Interviewer: What surface does this nanobody cover on its target, a bacterial deoxynucleoside kinase?

Designer: A patch of strands and neighbouring helices, with hydrophobic side chains bordered by charged ones. The structures and binding outcomes here are all computed, with no measurements behind them.

Interviewer: The target's sequence is: MQENPYYLVIAGNIGVGKTTLTQIIEKKLGWTPYYEKVVENPYLANFYKDMARWSFHSQIFFLTQRFKSHLNFQNAGTPIVQDRSIFEDAEVFAENLYRQNLMEKQDYATYRDLYETMVQTIRSPDLILYLKASPWTLLSRIRKRWRDVERNIDKEYLFQLNLRYDYWIRKIESKFPVLMVETDQNDLLKDIEWRDKILDAILEHYRIQIRTN

The starting nanobody is: AVQLQASGGGFVQPGGSLRLSCAASGFTSSTYTMGWFRQAPGKEREFVSYIILLGTVIYYEDSVKGRFTISRDNSKNTVYLQMNSLRAEDTATYYCAAAPPFIMSKNEDDYDYWGQGTQVTVSS

Numbering runs sequentially along each chain, without an antibody scheme. Judge the nanobody's D110→K mutant, in CDR3: does predicted binding drop?

Designer: Yes, it drops sharply. D110 forms a salt bridge with target K132 and rests against target M180. With lysine, no reliable bound arrangement emerges, plausibly because two positive charges now face each other.

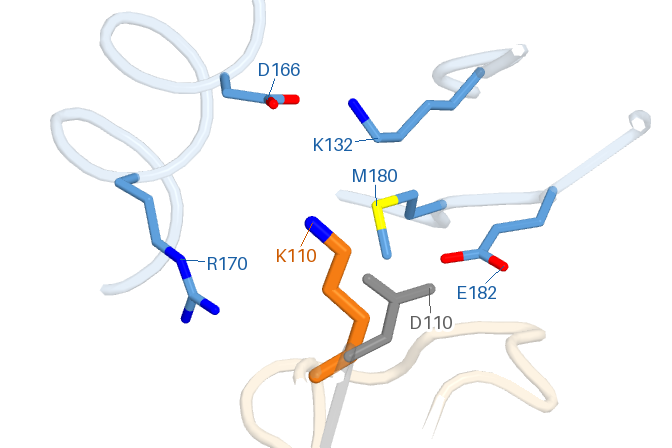
D110→K, with the old side chain gray, the new one orange, and target residues including K132, M180 and E182 blue. In every panel, a dashed line is a polar contact in that particular model; the text follows the consensus of the predictions, so the two can differ.

Interviewer: Does D110→G hold onto the target as well as the starting design?

Designer: No, it is predicted to hold far less well, and its placement is uncertain too. Glycine adds no repelling charge, so losing the aspartate's contacts may be damaging enough, though a floppier loop could contribute.

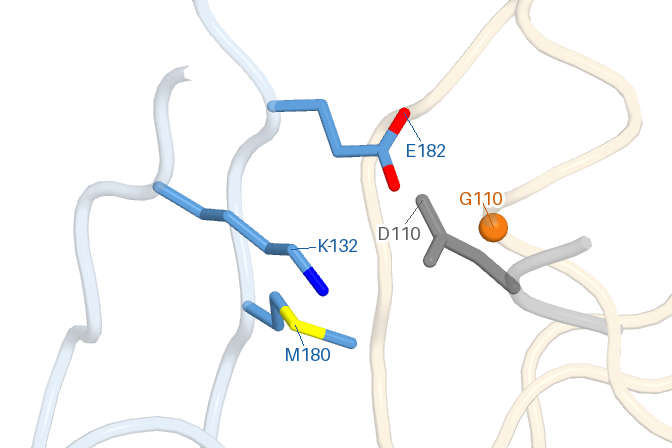
D110→G beside target K132, M180 and E182.

Interviewer: Is binding impaired by M104→I, also in CDR3?

Designer: Yes, severely, in the prediction. M104 nestles among target L179, V181, K197 and I198, while its backbone hydrogen-bonds to those of target M180 and E182. The mutant has no dependable docking position. Perhaps a shorter, branched side chain fits less readily than flexible methionine.

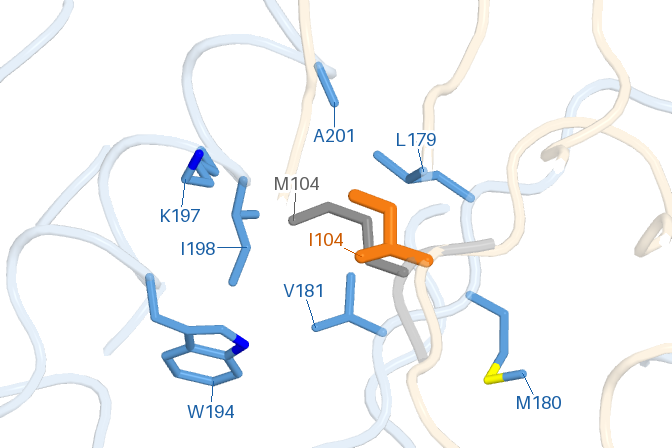
M104→I among target L179, V181, K197 and I198.

Interviewer: Label nearby F102→I as gain, loss or neutral.

Designer: A predicted gain, making it the current lead. Like phenylalanine, isoleucine lies against target L179 and pairs its backbone with target M180. Binder L54 also picks up contact with target I208. The smaller hydrophobic group may let the loops settle better.

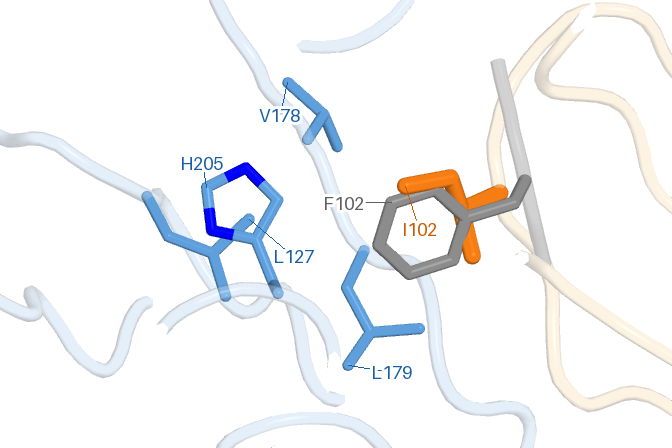
F102→I near target V178, L179 and H205.

Interviewer: Is I58→T, in CDR2, a neutral change?

Designer: No, it is computed to be beneficial, and it carries forward. Either residue hydrogen-bonds to target K197 through its backbone, and neighbouring binder V57 gains packing against that lysine. A polar side chain may suit this spot, but the contacts don't establish why.

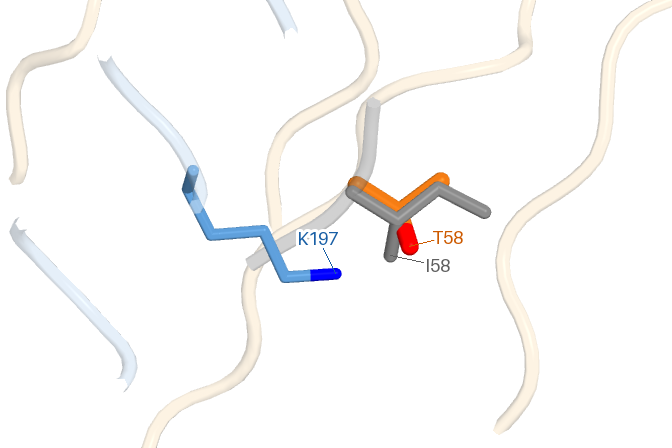
I58→T beside target K197.

Interviewer: Rate I102→A: helps, hurts or neutral?

Designer: It hurts predicted binding, so isoleucine stays. In the current lead, I102 touches target L179 and makes backbone bonds with target V178 and M180. Alanine keeps only the M180 bond. The nanobody shifts: its S29 and S30 meet target E173, while its L53 and L54 lose packing on the target helix bearing A201, E204 and I208. A methyl group is probably too small to hold the loop in place.

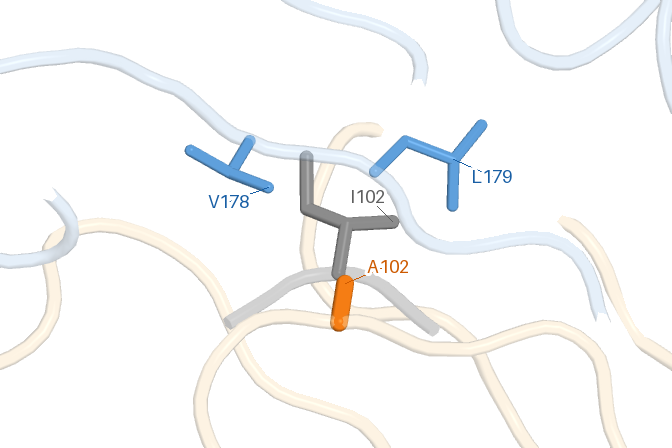
I102→A beside target V178 and L179.

Interviewer: Judge P101→R, in CDR3: does binding drop?

Designer: No, predicted binding climbs, and this becomes the current lead. Proline simply touches target E173. Arginine adds a salt bridge to it and lies against target R170, despite their shared charge. Binder V57 loses its contact with target K197, but binder D112 no longer sits close to the like-charged E173. The new attraction seems to outweigh the costs.

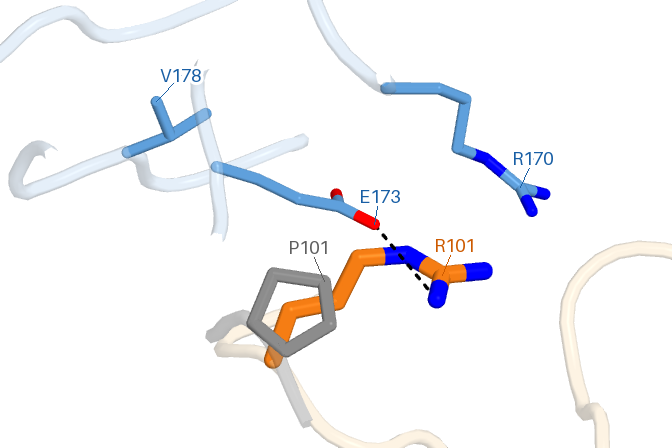
P101→R near target R170, E173 and V178.

Interviewer: With S29→V in CDR1 and L53→A in CDR2 together, does the nanobody hold on as well?

Designer: Yes, and even better in the model, so both carry forward. Position 29 has no persistent target contact before or after, and alanine gives up leucine's packing on target A201 and E204. A backbone hydrogen bond to E204 passes from binder L54 to T56, while binder V57 and K65 gain packing on target K197 and E193, respectively. Binder L54 leaves target I208, and binder D112 loses its salt bridge to target R170. CDR2 may be reseating, but neither change can be credited alone.

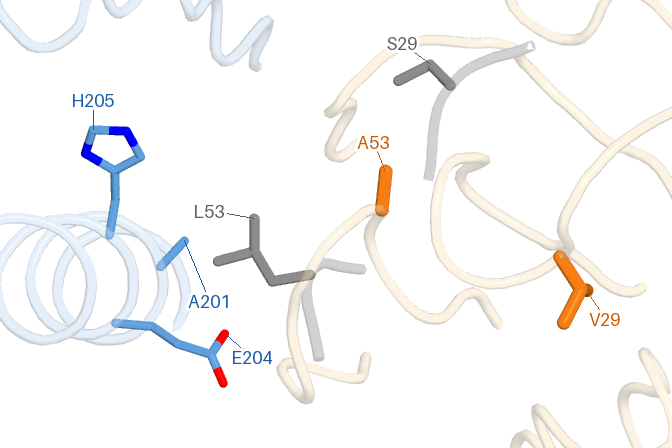
L53→A and S29→V, with target A201, E204 and H205.

Interviewer: Is binding impaired by T56→S, in CDR2, combined with D110→E?

Designer: No, it is predicted to be roughly preserved, and the current lead stands. Glutamate keeps the salt bridge to target K132 and the contact with target M180, suggesting that charge matters more than length here. Serine loses threonine's hydrogen bonds to target E204, and binder Y59 leaves target K197. Binder L54 may compensate by settling against target A201, E204 and H205.

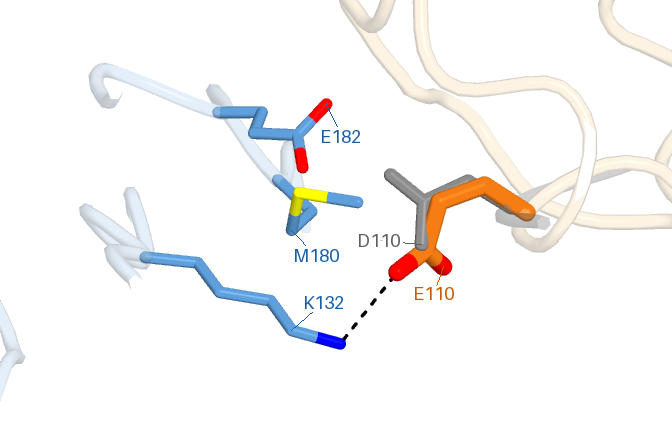
D110→E beside target K132, M180 and E182.

Interviewer: Is S105→D, in CDR3, a gain, a loss or neutral?

Designer: A large predicted loss. Both residues touch target E182, but aspartate brings a negative charge up against it. Binder T56 also loses its bonds to target E204 and binder Y59 its contact with target K197, while binder L54 meets target E204 and H205. The previous mutant tolerates similar rearrangements, so repulsion is the likelier cause.

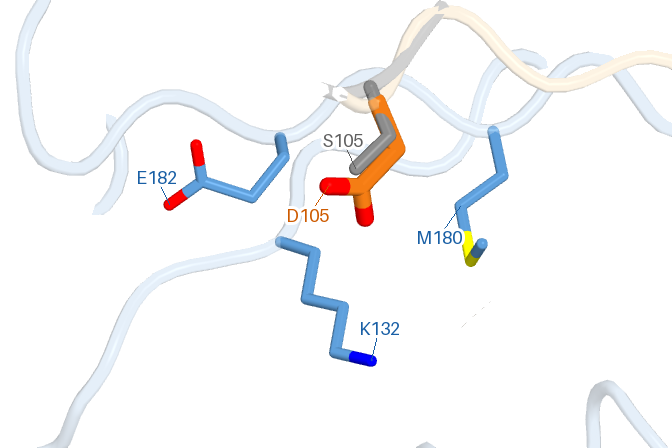
S105→D near target K132, M180 and E182.

Interviewer: Is M104→I neutral when made in the current lead?

Designer: No, it is predicted to be detrimental, though less so than in the starting design. Isoleucine keeps both backbone bonds and the packing on target L179, V181 and I198, but misses target K197. Methionine's longer reach appears to matter.

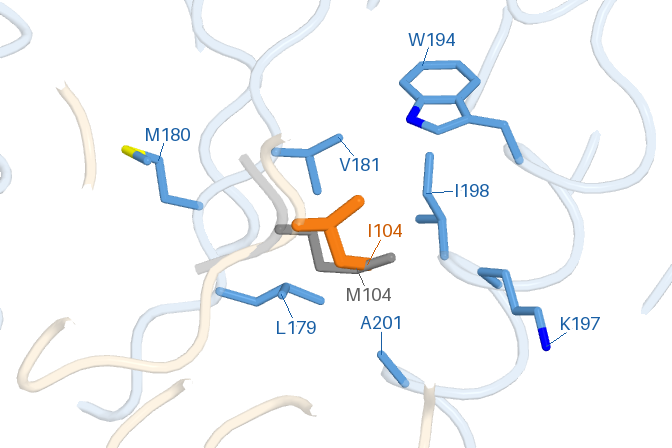
M104→I with target L179, V181, K197 and I198.

Interviewer: Rate V57→Y, in CDR2, together with M104→Q.

Designer: The pair hurts predicted binding badly. V57 normally lies against target K197, D200 and A201, and M104 occupies the hydrophobic patch, but this mutant yields no trustworthy complex. Tyrosine may crowd the helix, or glutamine may be too polar for the patch. Their effects can't be separated.

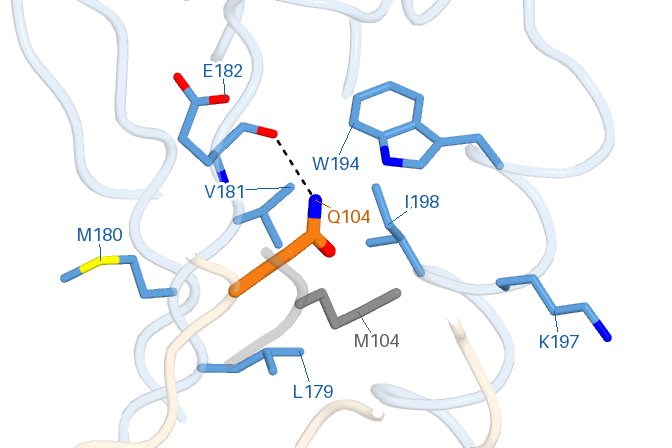
M104→Q among target L179, V181, K197 and I198.

Interviewer: Judge T56→D plus I102→Q: does binding drop?

Designer: No, it holds about steady in the prediction, and neither change is kept. Aspartate loses threonine's bonds to target E204, while glutamine retains the L179 packing and M180 backbone bond, perhaps through having more reach than alanine. Binder L54 gains contacts with target A201, E204 and H205, possibly offsetting the packing lost by binder Y59, R101 and D110.

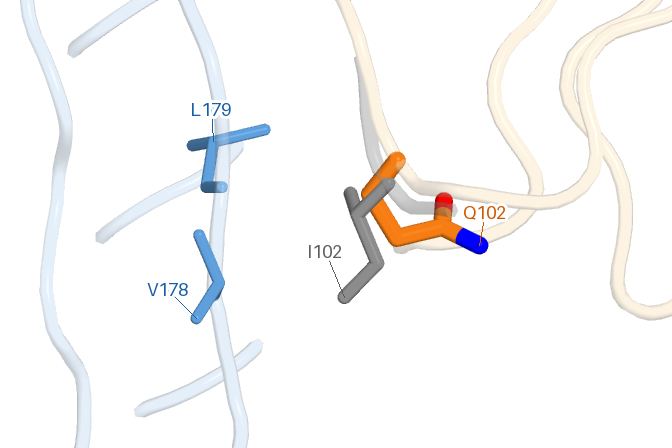
I102→Q beside target V178 and L179.

Interviewer: Does M104→Y still hold onto the target as well?

Designer: No, it is expected to hold far less well. Methionine's close fit between strand and helix gives way to a complex too uncertain to interpret. A rigid, bulky ring probably can't follow the same path.

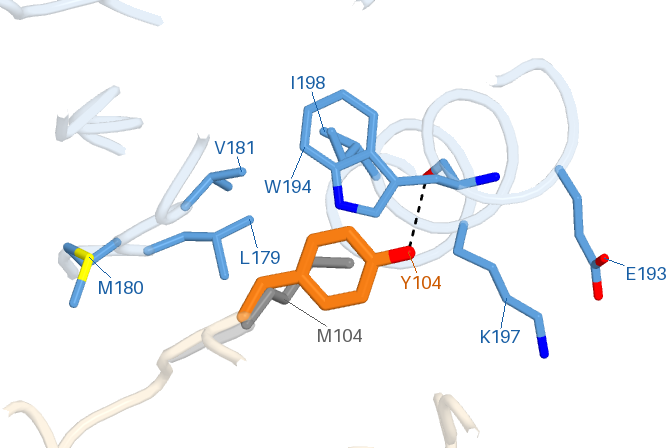
M104→Y among target L179, V181, W194 and I198.

Interviewer: Is binding impaired by G55→R, in CDR2?

Designer: No, modelled binding is about the same, so the current lead stays. Glycine only grazes target E204. Arginine makes a backbone hydrogen bond to it but brings positive charge near target R211, and the two effects may cancel.

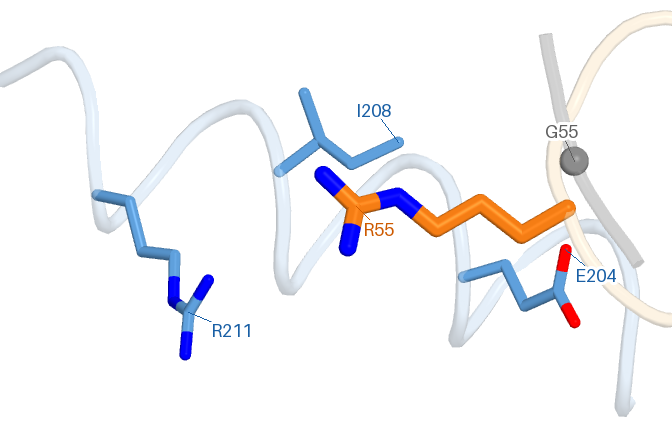
G55→R near target E204, I208 and R211.

Interviewer: Which design ranks best overall?

Designer: The one carrying S29→V, L53→A, I58→T, P101→R and F102→I. It is predicted to bind far better than the start, with a confidently modelled interface. Its sequence is: AVQLQASGGGFVQPGGSLRLSCAASGFTVSTYTMGWFRQAPGKEREFVSYIIALGTVTYYEDSVKGRFTISRDNSKNTVYLQMNSLRAEDTATYYCAAAPRIIMSKNEDDYDYWGQGTQVTVSS

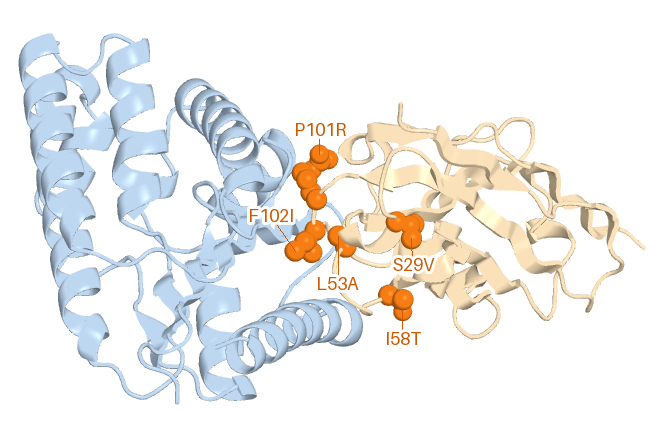
The whole final complex, with the target pale blue, the binder pale orange and the side chains that differ from the start as orange spheres.

Interviewer: What does this target want from a binder?

Designer: The predictions favor a CDR3 whose backbone pairs with the target strand at M180 and E182. On the binder, they favor methionine at 104, reaching across the hydrophobic patch, and an acidic residue at 110 facing target K132. Arginine suits 101, opposite target E173. Position 102 does best with a medium-sized side chain, such as isoleucine, against target L179. Along the target helix, the preferred CDR2 has valine at 57 and threonine at 58, while 55 and 56 appear more forgiving.

They argue against lysine or glycine at 110, a branched or aromatic replacement at 104, trimming 102 to alanine, and a negative charge at 105 beside target E182.